Researcher: The surface this nanobody covers on the bacterial toxin HicA is made of strands, loops and parts of neighbouring helices.

Target sequence: MDYSPKRLMKVLEENGWELDRIKSSHHIFKHSETGRTVPIPVHGNRDLGKGLFYKILKQTGINREDL

Starting binder: QVQLVESGGGLVQAGGSLRLSCAASGRTSSIKNIGWFRQAQGKEREFVATIFPVLEAIYYTNSVKGRFTISRDDATNTVYLQMNSLKPEDTAIYYCAARARYGTNSSTDAGAYDYWGQGTQVTVSS

Modeller: Structures and effects on binding are all computed here, not measured. Numbering runs sequentially along each chain, without an antibody scheme. Each mutant is compared with the parent, the best design up to that point.

Researcher: Does Y59F, in CDR2, weaken or strengthen the binder's grip?

Modeller: It is predicted to strengthen it. The tyrosine hydrogen-bonds to the backbone of target E33, whereas phenylalanine, lacking the hydroxyl, packs against target T34. Nonpolar contact with this loop seems worth more than that bond. The mutant becomes the parent.

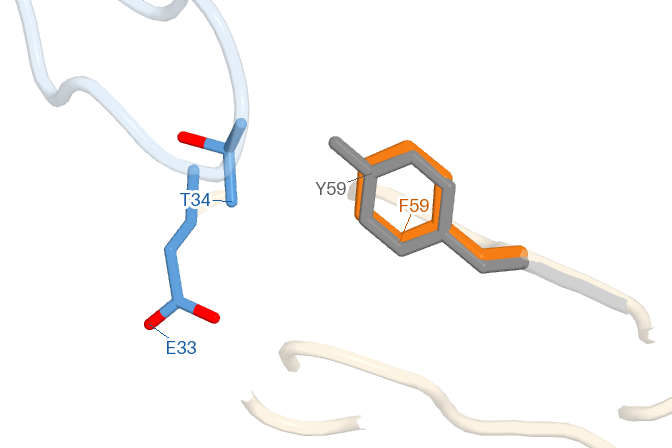
Y59F beside target E33 and T34, with the old side chain gray, the new one orange and target residues blue. In every panel, a dashed line is a polar contact in that particular model; the discussion ignores those that don't recur across predictions.

Researcher: Is V54T/S107I worth making?

Modeller: Probably not, as binding is predicted to fall. In CDR2, threonine rests on target G61 just as valine does. In CDR3, isoleucine gives up serine's backbone and side-chain hydrogen bonds to target E33 and only grazes it. That loss may outweigh new bonds elsewhere, but neither edit is isolated.

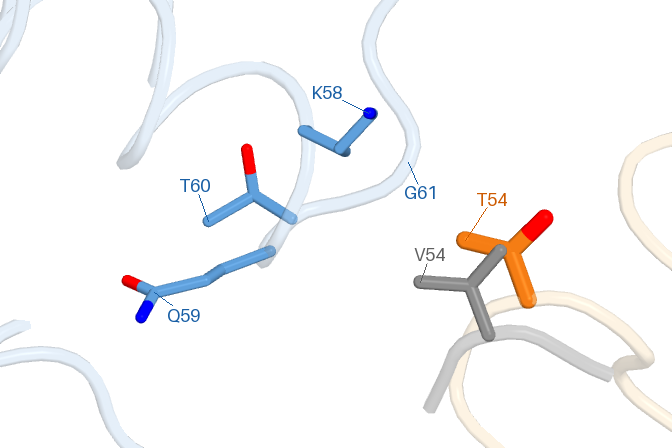
V54T with target K58, Q59, T60 and G61.

Researcher: Does L55I compromise recognition of the target?

Modeller: Yes, severely, in the prediction. The parent's CDR2 leucine nestles among target W17, H31, T34 and T60, with its backbone hydrogen-bonded to target R36. The mutant has no reliable pose. Isoleucine branches nearer the backbone, which may suit this spot poorly.

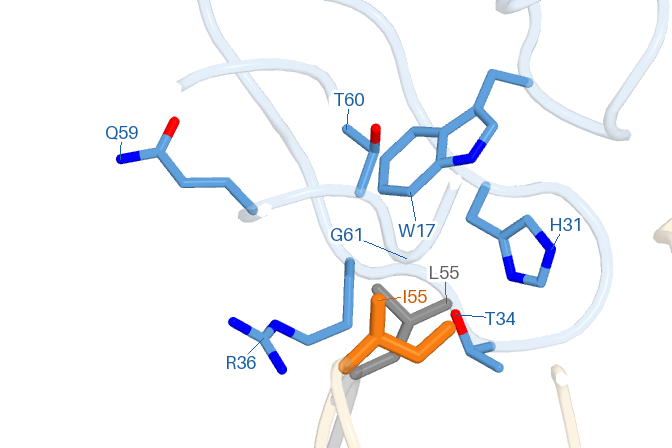
L55I among target W17, H31, T34, R36, Q59, T60 and G61.

Researcher: Is the grip tighter or looser with S29Q/F52Y?

Modeller: Looser, by prediction. In CDR1, glutamine keeps the backbone bond to target N63 but loses the one from serine's side chain. In CDR2, tyrosine still packs on target T34, but hydrogen-bonds to target E33 where phenylalanine lies against it. Either edit could be responsible.

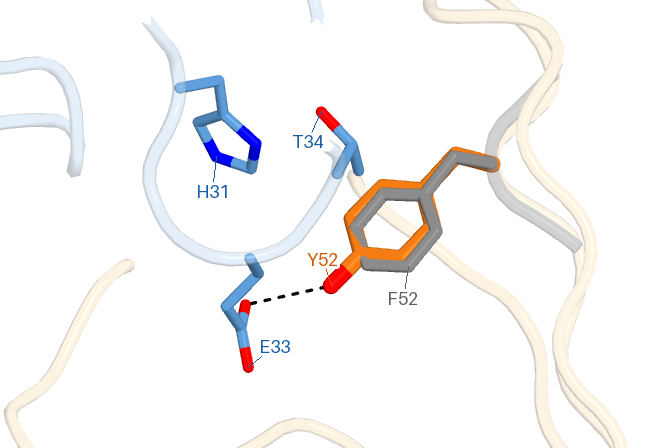
F52Y beside target H31, E33 and T34.

Researcher: Would S106P, in CDR3, pay off?

Modeller: Probably, since a gain in binding is predicted. Serine and proline both merely brush target E33, but elsewhere binder S30 gains a hydrogen bond to target D66, and the backbone of binder V54 bonds to target R36. Proline restricts the backbone and may steady the loop. This edit is carried forward.

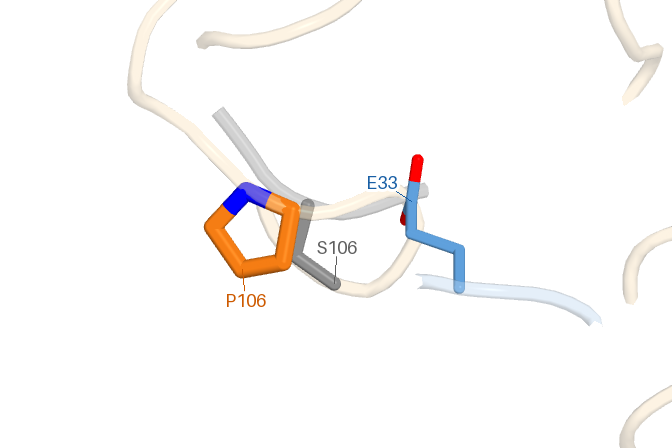
S106P near target E33.

Researcher: Does recognition suffer with S29H/K32T, both in CDR1?

Modeller: Yes, it is predicted to. Histidine only skims target N63 and E65, losing serine's hydrogen bond to N63. Threonine, much shorter than lysine, loses the bond to the backbone of target G61. Binder R27 and S30 also release target D66, so the pair appears to loosen CDR1 as a whole.

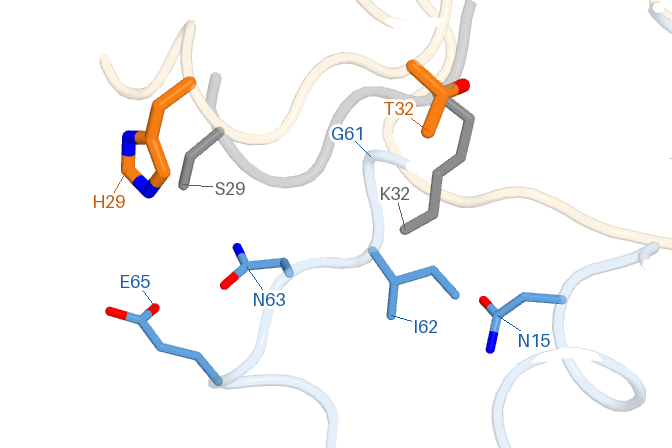
K32T and S29H with target N15, G61, I62, N63 and E65.

Researcher: Which way does S30N/F59G shift the grip?

Modeller: Toward much weaker predicted binding. In the parent, binder S30 hydrogen-bonds to target D66 and binder F59 packs on target T34. The mutant has no trustworthy pose. Glycine removes the ring entirely and asparagine changes the bonding geometry, but their effects can't be separated.

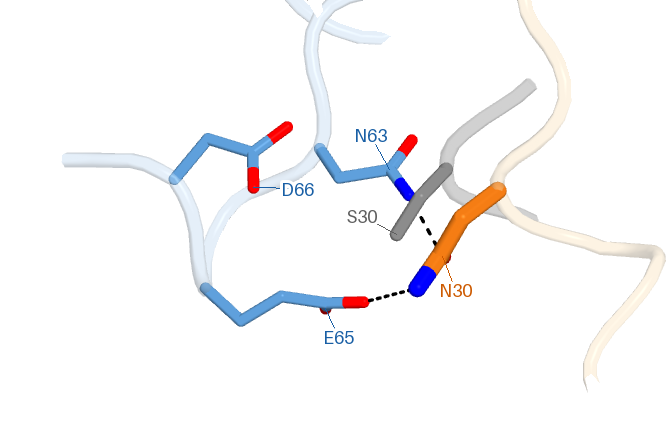
S30N near target N63, E65 and D66.

Researcher: Is E56K/R99Y a worthwhile pair?

Modeller: Probably not, as predicted binding drops sharply. No dependable pose emerges. Binder E56, in CDR2, lies at the fringe of target R36, where lysine would bring a like charge. Binder R99, in CDR3, forms a salt bridge with target E33 that tyrosine cannot make. Both are plausible causes.

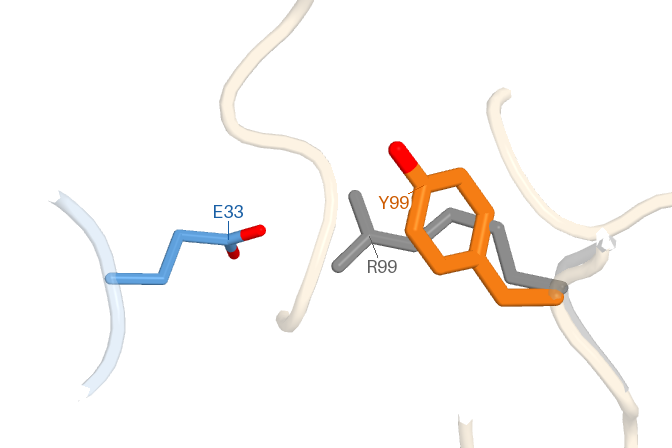
R99Y near target E33, with the mutant laid onto the earlier design's pose.

Researcher: Does A100R, in CDR3, impair recognition?

Modeller: Yes, according to the prediction. Alanine has no steady contact, and arginine just reaches target D66. Binder R101 gains a salt bridge to D66, but binder R27 and S30 lose their hold on it, and binder S29 loses its bond to target N63. CDR3 seems to compete with CDR1 for this patch.

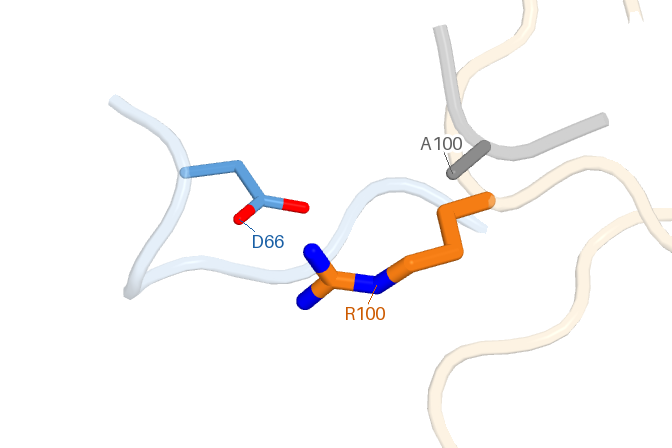
A100R near target D66.

Researcher: Does S29G/P106E help or hurt the grip?

Modeller: It hurts the predicted grip greatly. Glycine bonds to target N63 through its backbone instead of a side chain, and glutamate's backbone bonds to target E33. The bonds that arrived with proline, from binder S30 and V54, disappear. Both edits allow more backbone freedom, which may be the cost.

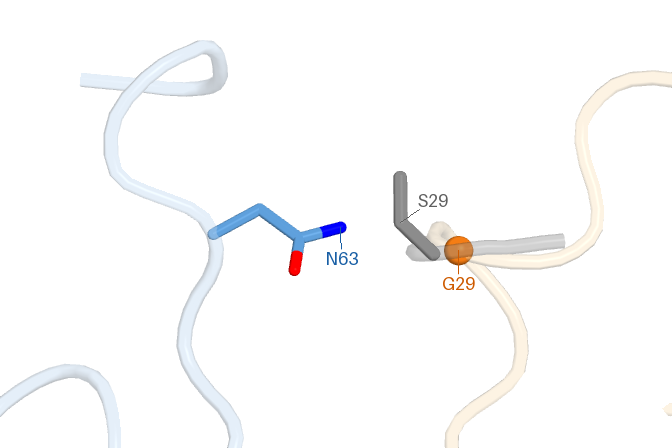
S29G beside target N63.

Researcher: Is there anything to gain from T104K/D109N, in CDR3?

Modeller: Probably, for binding is predicted to improve. Neither position touches the target steadily before or after, and the backbone bond from binder V54 to target R36 is lost, so contacts don't explain it. A more positive loop might suit the acidic target E33, though that is conjecture. Both edits join the parent.

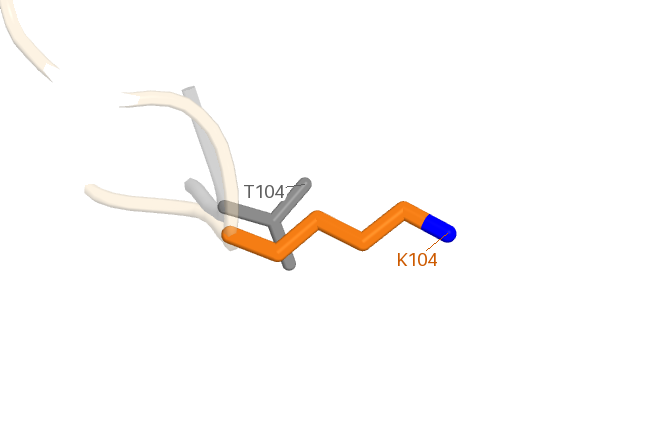
T104K, with no target residue close enough to be drawn.

Researcher: Is recognition compromised by F59P/R99S?

Modeller: Yes, heavily, as modelled. No convincing pose is found. Proline removes the ring that lies on target T34, and serine removes the charge paired with target E33. The pair takes away support from both sides of that target loop, though neither edit can be blamed individually.

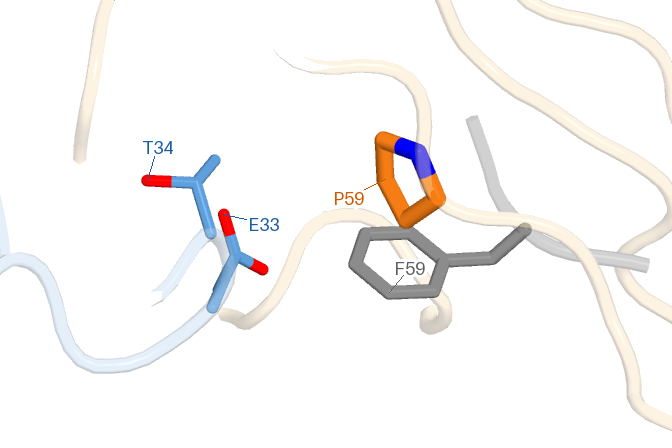
F59P beside target E33 and T34.

Researcher: On this parent, does A100R strengthen or weaken the grip?

Modeller: It is predicted to weaken it. Where alanine makes no lasting contact, arginine now forms a full salt bridge with target D66. Yet binder S29 and S30 again lose their bonds to target N63 and D66. The new bridge apparently fails to repay what it displaces.

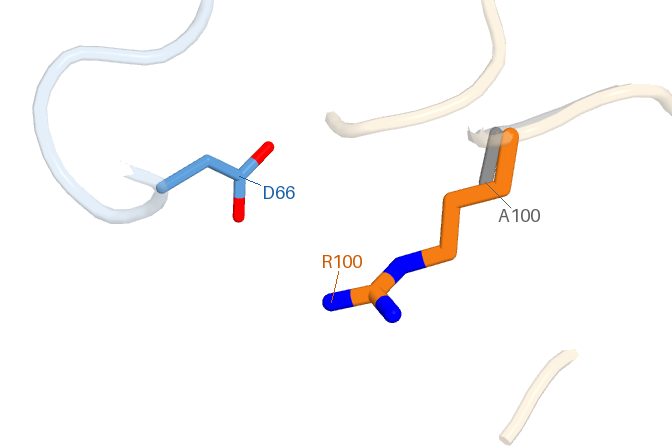
A100R with target D66.

Researcher: Would F52L/Y102L be worth having?

Modeller: Probably not, with weaker binding expected. Binder F52 packs on target H31, E33 and T34, while leucine there hardly reaches the last two. In CDR3, binder Y102 lies against target N15 and H31 and hydrogen-bonds to H31, while its replacement moves to target G61. The bonds from binder S29 and S30 also go. The flat rings may fill this surface better.

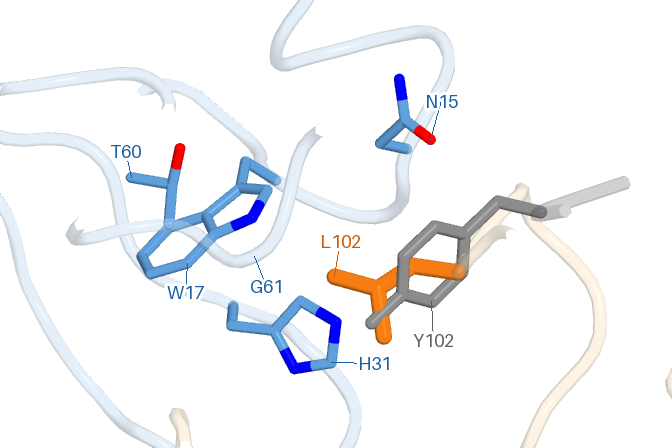
Y102L with target N15, W17, H31, T60 and G61, the old binder laid onto the new pose.

Researcher: Does S107T interfere with recognition?

Modeller: Yes, the predicted loss is large. Threonine keeps the backbone bond to target E33 but loses serine's side-chain bond, and binder F52 stops packing on E33. The added methyl may crowd this spot. Isoleucine, branched in the same place, also lost that side-chain bond.

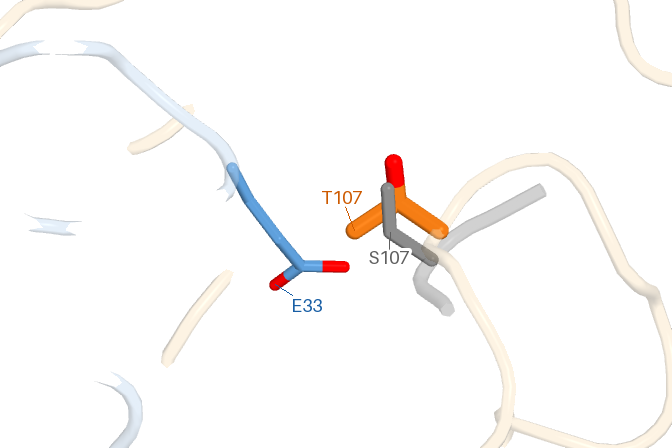
S107T beside target E33.

Researcher: Does the grip tighten or slacken with T108E/D114N, in CDR3?

Modeller: It tightens in the prediction. Neither original residue has a steady target contact, and nor does the asparagine. The glutamate sits near target E33, a like charge that would ordinarily repel, so the contacts offer no explanation. Both edits are kept, with neither credited alone.

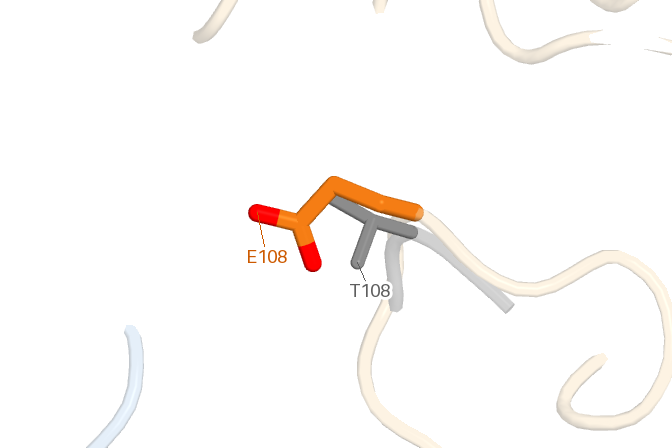
T108E, with no target residue near enough to be drawn.

Researcher: Is S29A/L55H worth a place?

Modeller: Probably not, because modelled binding declines. Alanine cannot make serine's bond to target N63. Histidine keeps much of leucine's packing and adds hydrogen bonds to target T34 and the backbone of target T60, while binder F52 loses contact with target H31. Burying a polar ring may cost more than those bonds return, but the alanine could equally be the cause.

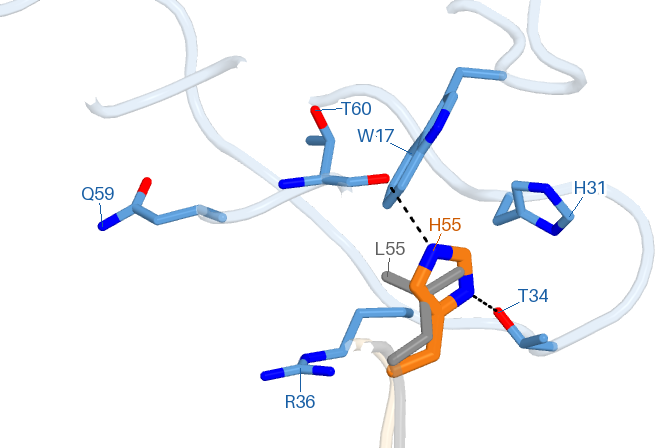
L55H among target W17, H31, T34, R36, Q59 and T60.

Researcher: Does Y102L by itself harm recognition?

Modeller: Yes, it is predicted to. Leucine still packs on target N15 and H31 but cannot make tyrosine's hydrogen bond to H31. Binder R27, S29 and S30 also lose their links to target D66 and N63. Tyrosine may help set the angle at which the whole binder sits.

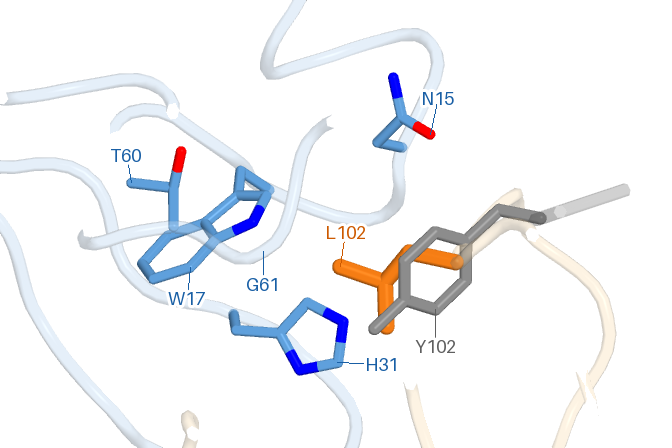
Y102L with target N15, W17, H31, T60 and G61, the old binder superimposed on the new pose.

Researcher: With the current parent, does L55I make the grip stronger or weaker?

Modeller: Far weaker, by prediction. This time there is a pose, and isoleucine matches leucine's packing on target W17, H31, T34 and T60, along with the backbone bond to target R36. The contacts don't account for the drop, though a subtler misfit in shape would agree with the earlier result.

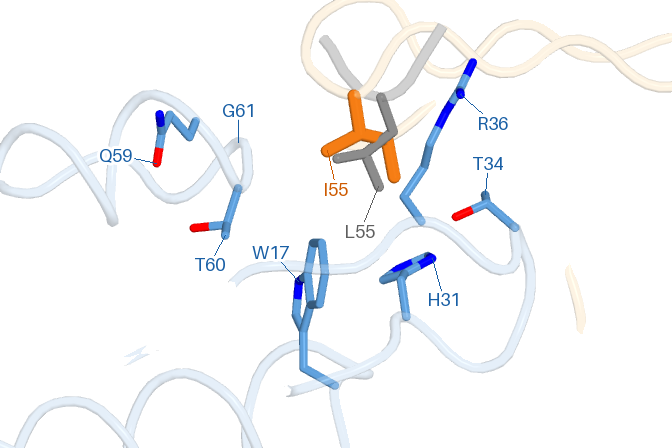
L55I surrounded by target W17, H31, T34, R36, Q59, T60 and G61.

Researcher: Which design comes out best overall?

Modeller: The one carrying Y59F/T104K/S106P/T108E/D109N/D114N. Its predicted binding is far better than the starting binder's, and its modelled interface is moderately confident.

Final binder: QVQLVESGGGLVQAGGSLRLSCAASGRTSSIKNIGWFRQAQGKEREFVATIFPVLEAIFYTNSVKGRFTISRDDATNTVYLQMNSLKPEDTAIYYCAARARYGKNPSENAGAYNYWGQGTQVTVSS

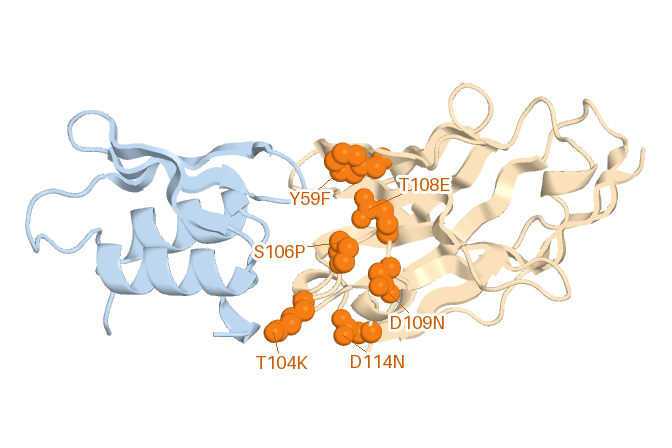
The final complex, with the target pale blue, the binder pale orange and side chains that differ from the start as orange spheres.

Researcher: So what does this target want from a binder?

Modeller: The predictions favor a nonpolar centre with polar contacts around it. Binder L55 fills the patch formed by target W17, H31, T34 and T60. Binder F52 and F59 lay their rings along the target's E33 and T34 loop, and binder Y102 offers both a ring and a hydrogen bond to target H31.

Target E33 is met by a positive charge at binder R99 and a small serine at binder 107, whose backbone bond persists in the final design. In CDR1, binder R27 and S30 hold target D66, binder S29 bonds to target N63, and binder K32 reaches the backbone of target G61. The preferences at binder 29, 30, 32, 52 and 99 are less certain, since those positions change only in pairs.

Apart from F59, the favored edits lie in CDR3 with little or no target contact, including proline at binder 106. The predictions argue against isoleucine at binder 55, threonine at 107, leucine at 102, and an arginine at 100 that gains target D66 at the expense of CDR1.